The starting design was an antibody Fv set against UPF0102 protein D6832_07175 from Alphaproteobacteria. All structures and outcomes here were computed, and no affinity was measured.

Target: MPFDALPHWPSGPGTRLARRRRGRRSQLAGHAAEAEVARHYERRGARILARRWRGRAGEIDLIAEDGGRVVFVEVRLRRSHAEAAESIGPAKLARLTAAAEEYLGRAFGHSGVPARIDAALVDRLGRIRILPGILPA

Starting design: VH: QVQLQESGPGLVKPSETLSLTCSVSGGSTENIIWTWIRQPPGKGLEWVGYIYGDVLTGYNPSLKSRITISVAPSKNHFSLELTSMTAADTAVYYCARPLSEGERHYQYWGQGTLVTVSS VL: DIVMTQSPVSLPVTPGEPASISCNSSQSLLAGFGINYLDWYLQKPGQSPKLMIYLASNRAFGVPDRFSGSGSGTDFTLKISRVEAEDVGVYYCMQTAQNPMTFGPGTRVDIK

Here is the predicted structure of the unmutated complex.
Amino acid sequence: MPFDALPHWPSGPGTRLARRRRGRRSQLAGHAAEAEVARHYERRGARILARRWRGRAGEIDLIAEDGGRVVFVEVRLRRSHAEAAESIGPAKLARLTAAAEEYLGRAFGHSGVPARIDAALVDRLGRIRILPGILPA
Amino acid sequence: QVQLQESGPGLVKPSETLSLTCSVSGGSTENIIWTWIRQPPGKGLEWVGYIYGDVLTGYNPSLKSRITISVAPSKNHFSLELTSMTAADTAVYYCARPLSEGERHYQYWGQGTLVTVSS
Amino acid sequence: DIVMTQSPVSLPVTPGEPASISCNSSQSLLAGFGINYLDWYLQKPGQSPKLMIYLASNRAFGVPDRFSGSGSGTDFTLKISRVEAEDVGVYYCMQTAQNPMTFGPGTRVDIK
């Protein structure tokens, strides 16, 4: 049971506490998924450059160097890989791209560095599927 | 090394469903964008749609919900279903794939198969 | 949808001379990281299309260095420095920046 299955409290005054507990559990599951994805990239020979990097346009879940290319990784945890893939919309990709270009500008002085954006799809069993080079749209 | 081959009926009646299969051999098959493209006789190329690996599809909105693209678990073939065929769907149908995972520039194409919609 | 246009419609060429084909898109094809999502294909008579140039300026595997691509944003050019008889056919540009992916209408290159 890698990322879900925590108890849910009934409605009423406990609902505010239950919503806080669900929010906290979701953050912990998301952090665990990101850690597993980072290990997945490392096992394939990549080097992690940053985790949960924050820029003006948004947060980037993982940043890696792989084969001379900077790889920006969006981690999506859903019940299935297909559901995770469908959850990445154009607005999210646009914000991620802007944040990625900001990172490149700070780290390398320009945004012309070889780079790509990957989706790391995590299902409820913790199985990781990488979609390299996802496009905005 | 990589080879693609379309197969399916050359003639389809109006309102019926076209089913095409693309046989695939050679090359890496992980996270490939498997694509169908068509060309009406004497006309230009039209993108039909793709399936990225087995998890994400993109379909031409001009064909709306008439398209289903799928890929076999073994990745040795992928398919196009196009429902409610009309004369406007008469075309040579090509299957295509890129050289490498995640790419959308099609290095490899099948020979194409003509599909005619006629009563 | 991104509308692609090409000019000229037909281009008669003399072998050994240069040739140039233009492609224009209704929206910018320049996406993140300085990448232009524009490819060029050649379809010789009776054949499937063949990838010539990808991402505006990269020659595909096996494509001779007499072919080059350039441009950015909405305006792109395919050049052949010295046309050979085997270069005859219809050249299509294609955008892959957004769905639906769309092709230009084609430029027919023939020996005059």
């Amino acid at each position: 049971m890698p990322f879900d299955a925590l108890p849910h409290w009934p409605s009423g005054p406990g609902t505010r506490l239950a919503r806080r507990r669900r929010g906290r559990r979701s953050q912990l599951a998301g952090h665990a998924a990101e850690a597993e994805v980072a290990r997945h990239y490392e096992r394939r020979g990549a080097r992690i450059l940053a985790r949960r990097w924050r820029g003006r346009a948004g947060e980037i879940d993982l940043i890696a160097e792989d084969g001379g290319r900077v790889v920006f990784v969006e981690v999506r945890l859903r019940r299935s890989h297909a559901e995770a893939a469908e959850s990445i919309g154009p607005a999210k990709l646009a914000r991620l791209t802007a944040a990625a270009e900001e990172y490149l500008g700070r780290a390398f002085g320009h945004s012309g560095v070889p780079a790509r954006i990957d989706a790391a799809l995590v299902d409820r069993l913790g199985r990781i599927r990488i979609l390299p080079g996802i496009l905005p749209a | 090394q990589v080879q693609l081959q379309e197969s399916g009926p050359g003639l389809v009646k109006p309102s019926e469903t076209l089913s095409l299969t693309c046989s695939v051999s050679g090359g890496s098959t992980e996270n490939i964008i498997w694509t169908w493209i068509r060309q009406p006789p004497g006309k230009g190329l039209e993108w039909v749609g793709y399936i990225y690996g087995d998890v994400l599809t993109g379909y031409n909105p001009s064909l709306k919900s008439r398209i289903t693209i799928s890929v076999a678990p073994s990745k040795n073939h992928f398919s196009l279903e196009l429902t409610s065929m009309t004369a406007a769907d008469t075309a040579v149908y090509y299957c295509a794939r890129p050289l490498s995972e995640g790419e959308r520039h099609y290095q490899y194409w099948g020979q194409g198969t003509l599909v005619t919609v006629s009563s | 949808d991104i509308v692609m246009t090409q000019s000229p419609v037909s281009l008669p060429v003399t072998p050994g001379e240069p040739a140039s084909i233009s492609c224009n898109s209704s929206q910018s094809l320049l996406a993140g990281f300085g990448i232009n999502y524009l490819d060029w294909y050649l379809q010789k008579p009776g054949q499937s299309p063949k990838l010539m140039i990808y991402l505006a300026s990269n020659r595909a595997f096996g494509v001779p260095d007499r072919f080059s691509g350039s441009g950015s944003g909405t305006d792109f050019t395919l050049k052949i420095s010295r046309v050979e008889a085997e270069d005859v056919g219809v050249y299509y540009c294609m955008q892959t920046a957004q769905n639906p992916m769309t092709f230009g209408p084609g430029t027919r290159v023939d020996i005059k």

The prefixes H: and L: mark the binder's heavy and light chains, each numbered sequentially; unprefixed residues belong to the target.

The heavy chain lay along the target's R129–P132 strand. H:N31 hydrogen-bonded to R129 and the I130 backbone, H:D54 formed a salt bridge with R129, and H:Y52 met L131 and P132. H:V55 and H:L56 reached the helix spanning H81–A85. L:F33 occupied a largely nonpolar patch around F72, L104 and I117, while H:R104 and L:Y37 rested against L135 in the C-terminal tail.

The first mutant, L:T96S in CDR-L3, was predicted to be tolerated, with no appreciable change. Threonine had only grazed L135, and serine made no lasting contact, so the lost methyl group apparently contributed little. The starting sequence remained the working design.

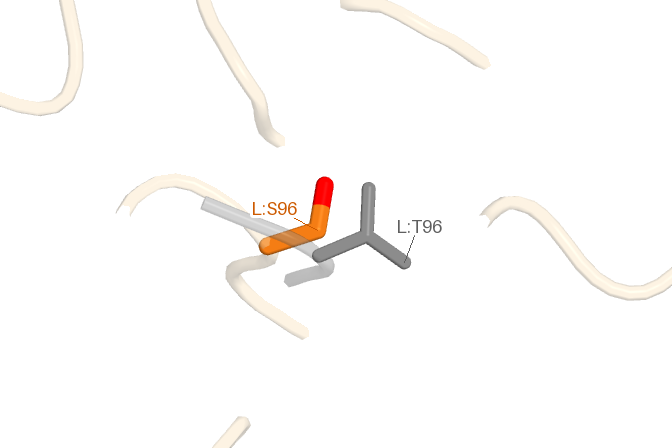
L:T96S, with no target residue near enough to draw; close-ups show old side chains in gray, new ones in orange and target residues in blue. In every panel, a dashed line is a polar contact in that particular model; some don't hold up in repeat predictions, and the text doesn't count them.

L:F33V in CDR-L1 lowered predicted affinity. Phenylalanine had contacted F72, A100, E101, L104 and A115–I117, with a backbone hydrogen bond to E101. Valine reached only L104 and A115, suggesting that it was hydrophobic enough but too short to fill the site.

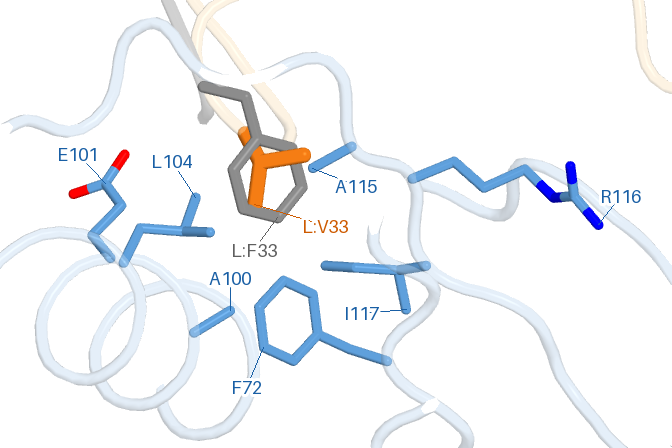
L:F33V with target F72, A100, E101, L104 and A115–I117.

H:V55N/L:T96Y was far less likely to bind, by the model. The mutant could not be placed reliably, so its contacts were unknown. A polar amide in CDR-H2 may have suited H81, A82 and L131 less than valine did, or tyrosine may have crowded the space near L135.

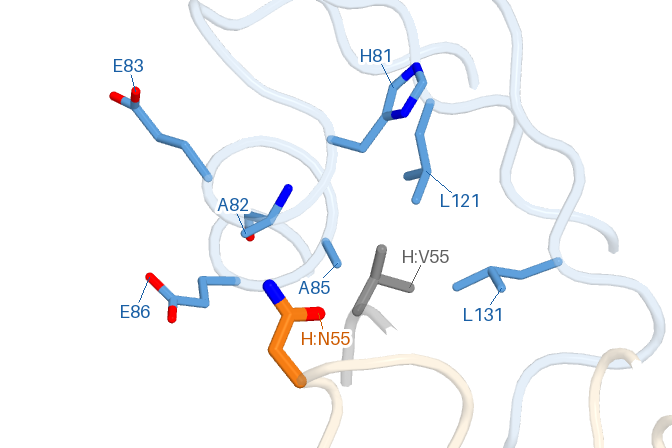
H:V55N with target H81, A82, A85 and L131.

For H:T29K/H:Y50R, the predicted effect was positive. Neither residue at H:29 in CDR-H1 held a steady contact. In CDR-H2, arginine hydrogen-bonded to the backbone of the terminal A137, where tyrosine had made no stable interaction. That bond may have helped, but the pairing left the source of the gain open. Both mutations entered the working design.

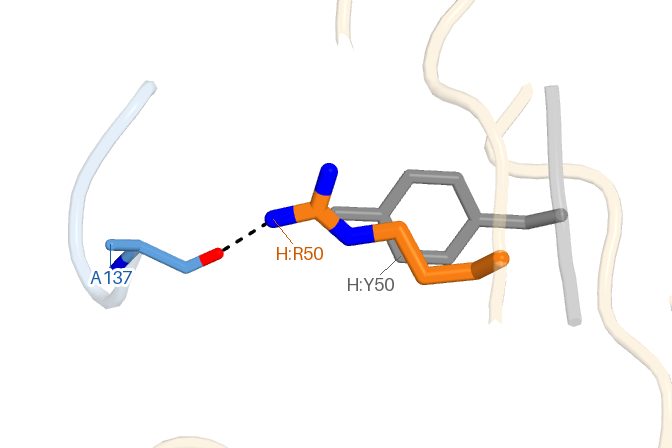
H:Y50R with target A137.

H:G53Q/H:R104L was predicted to be severely damaging, and no dependable pose emerged. Glycine in CDR-H2 had sat at the edge of R129, where glutamine may have lacked room. In CDR-H3, leucine could not supply arginine's side-chain hydrogen bonds to the backbone of G133, I134 and P136. Either mutation could have been responsible.

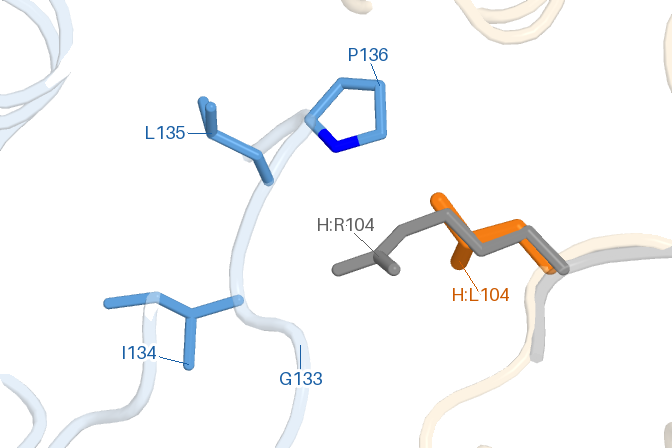
H:R104L, laid onto the earlier design's pose, with target G133–P136.

Predicted affinity was higher for H:G58K/L:A31F. In CDR-L1, alanine had merely brushed L135, whereas phenylalanine lay against both L135 and P136. Lysine in CDR-H2 added only a glancing contact with A137. Covering the nonpolar tail was a plausible benefit, although neither mutation was tested alone. The working design took both.

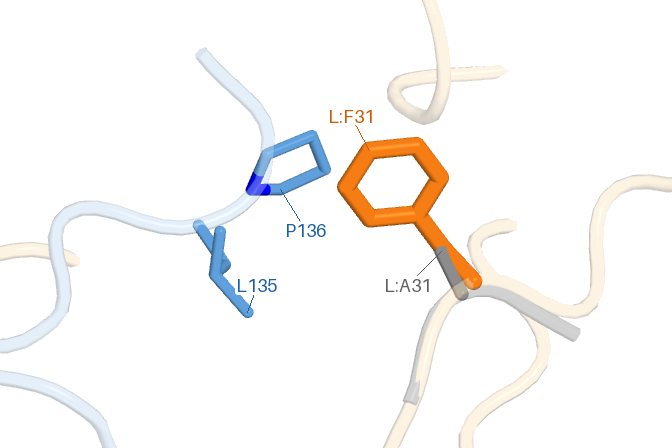
L:A31F with target L135 and P136.

H:N31D/H:I33L, both in CDR-H1, was predicted to destabilize the complex greatly. Aspartate turned the hydrogen bond with R129 into a salt bridge and stayed against P132, but lost the bond to the I130 backbone, perhaps because it lacks asparagine's amide donor. Neither residue at H:33 engaged the target steadily, though an effect on loop shape remained possible.

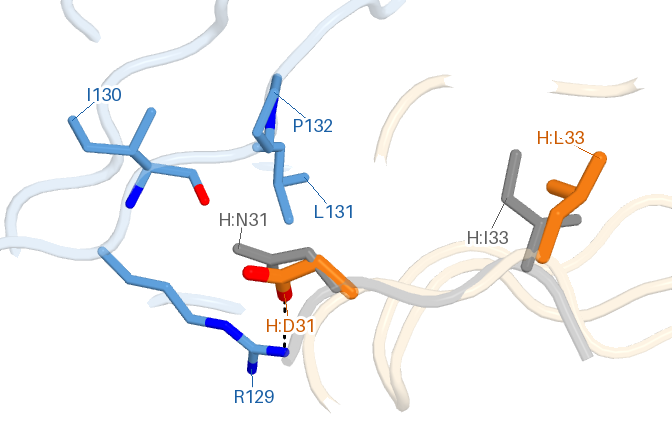
H:N31D/H:I33L with target R129–P132.

The reversion H:R50Y was predicted to be advantageous. Tyrosine now hydrogen-bonded to the A137 backbone, as arginine had, and also pressed against that residue. H:R104 exchanged its P136 contacts for L135 and A137, and H:L56 gained E86. Since this tyrosine had made no steady contact at the start, its value probably depended on how the tail lay after the intervening mutations. It was carried forward.

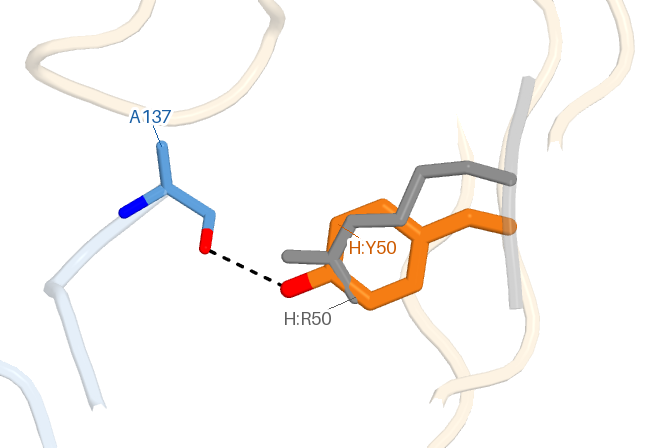
H:R50Y with target A137.

The predicted effect of H:R104S/L:F33W was negative. Serine gave up arginine's hydrogen bonds to G133 and A137 and scarcely reached L135. Tryptophan reproduced phenylalanine's contacts, but L:F31 and L:Y37 lost L135. A disturbed hold on the tail could explain the decline, though the larger ring was not ruled out.

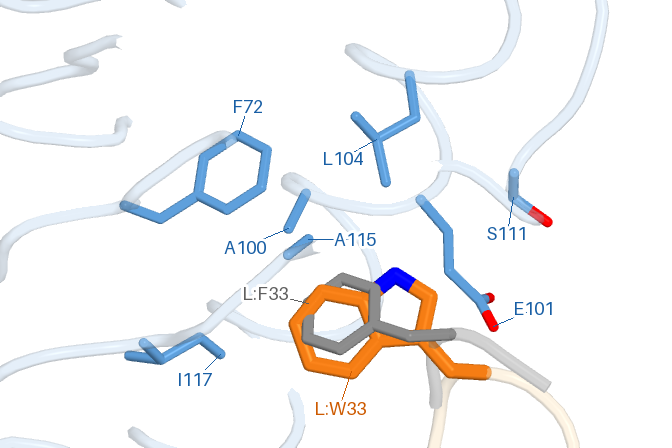
L:F33W with target F72, A100, E101, L104, A115 and I117.

With H:E101Y/L:Y37G, predicted affinity was much lower. Tyrosine in CDR-H3 met P132 just as glutamate had, while glycine in CDR-L1 gave up L135. L:F31 also lost its contacts with L93 and T97, and H:R104 its bond to G133. The L:Y37 ring may have supported neighboring residues as well as covering L135, but its role was not isolated.

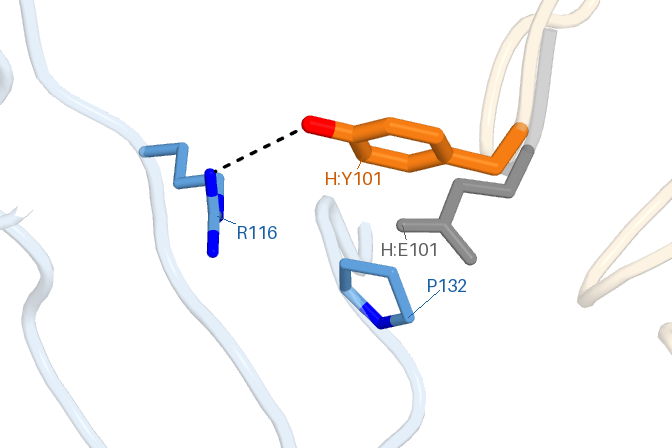
H:E101Y with target R116 and P132.

By the model, H:Y52I/L:F33R was much less likely to bind. The pose shifted. Isoleucine in CDR-H2 touched I134, abandoning tyrosine's contact with L131 and hydrogen bond to the P132 backbone. Arginine left the nonpolar patch for G109 and H110, consistent with the cost of burying a charge. The hydrogen bonds to A137 also disappeared.

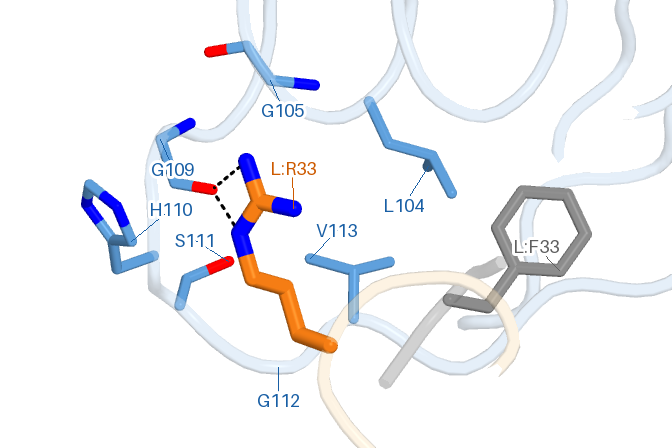
L:F33R, with the old binder laid onto the new pose, near target L104 and G109–V113.

H:V55S/L:G34K was predicted to destabilize the complex. Valine had fitted against H81 and L131, whereas serine only skimmed the surrounding residues. Lysine in CDR-L1 reached G112, where glycine had lain loosely beside E101. As with asparagine earlier, a polar residue at H:55 accompanied a loss, hinting at a need for nonpolar bulk.

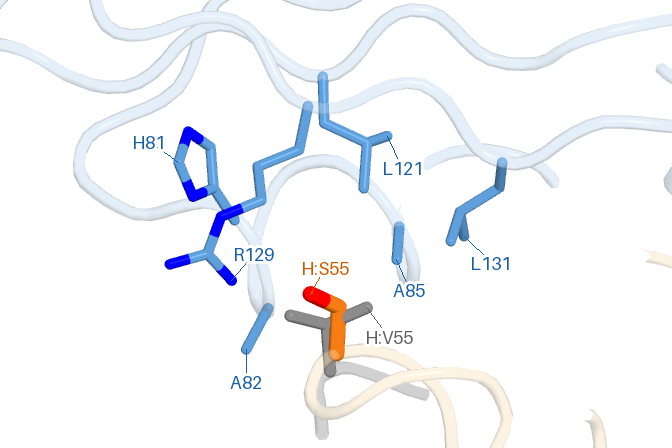
H:V55S with target H81, A82, A85 and L131.

H:K58F/L:F33W had a strongly negative predicted effect. H:58 stayed peripheral, moving from beside P136 to beside A137, yet H:Y50 lost its hold on A137. This time tryptophan retained only L104, A115 and I117, so its fit appeared to depend on the accompanying mutation.

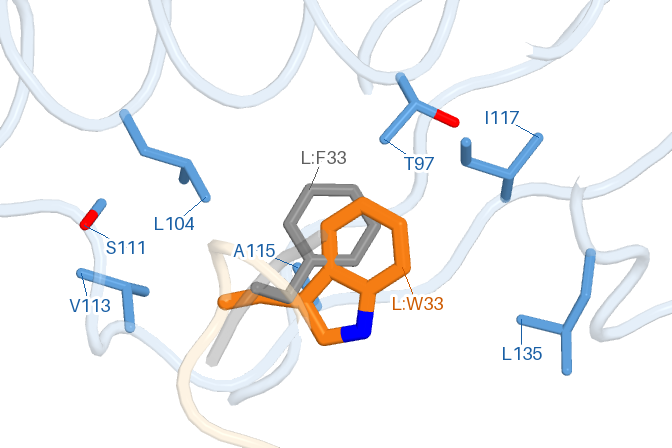
L:F33W with target T97, L104, A115 and I117.

H:R104N/L:F31A was predicted to be tolerated, leaving the outcome essentially unchanged. Asparagine kept L135 but lost the bonds to G133 and A137, and alanine gave up L93, A94, T97, L135 and P136. New contacts from H:I33 and H:Y50 to L135, and a bond from H:Y52 to the G133 backbone, may have compensated. The working design stayed as it was.

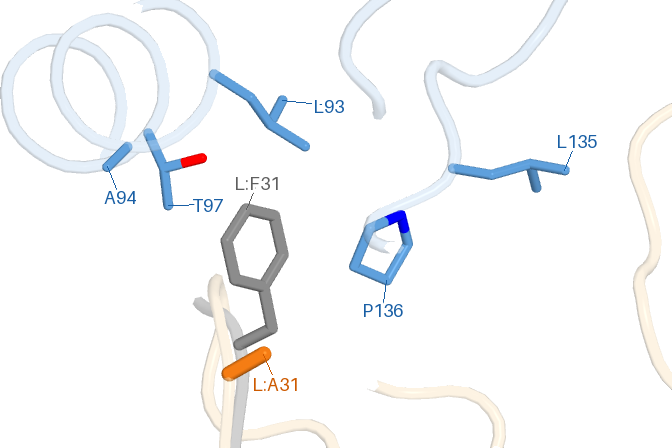
L:F31A with target L93, A94, T97, L135 and P136.

The best design overall was the one obtained with H:R50Y, differing from the start by H:T29K/H:G58K/L:A31F. It was far more likely to bind, by the model, and its interface was confidently predicted, with L:N99 and L:M101 also meeting A137.

Final design: VH: QVQLQESGPGLVKPSETLSLTCSVSGGSKENIIWTWIRQPPGKGLEWVGYIYGDVLTKYNPSLKSRITISVAPSKNHFSLELTSMTAADTAVYYCARPLSEGERHYQYWGQGTLVTVSS VL: DIVMTQSPVSLPVTPGEPASISCNSSQSLLFGFGINYLDWYLQKPGQSPKLMIYLASNRAFGVPDRFSGSGSGTDFTLKISRVEAEDVGVYYCMQTAQNPMTFGPGTRVDIK

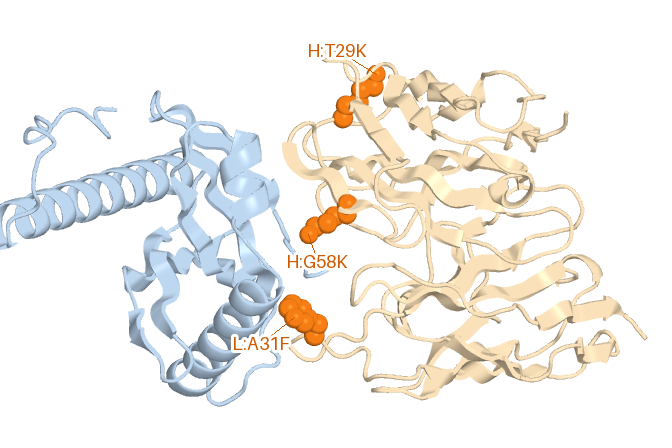
The final complex, with the target in pale blue, the binder in pale orange and side chains differing from the start as orange spheres.

Overall, the predictions favored a binder that filled the F72/L104/I117 patch, followed the R129–P132 strand and enclosed the tail. Phenylalanine suited L:33; valine alone was damaging there, and mutants carrying arginine or tryptophan also fared worse. At H:50, tyrosine was preferred over arginine for holding A137.

Evidence elsewhere came from paired mutations or contacts alone. It favored an amide at H:31 for the I130 backbone, tyrosine at H:52 for L131 and P132, an acid at H:54 for R129, a compact nonpolar residue at H:55, and an aromatic ring at L:37 against L135. L:F31 and H:R104 covered the tail but could be replaced together, and the contributions of H:K29 and H:K58 remained unresolved. The predictions argued against shrinking or charging L:33 and, more tentatively, against making H:55 polar or trading a backbone hydrogen bond at H:31 for another salt bridge.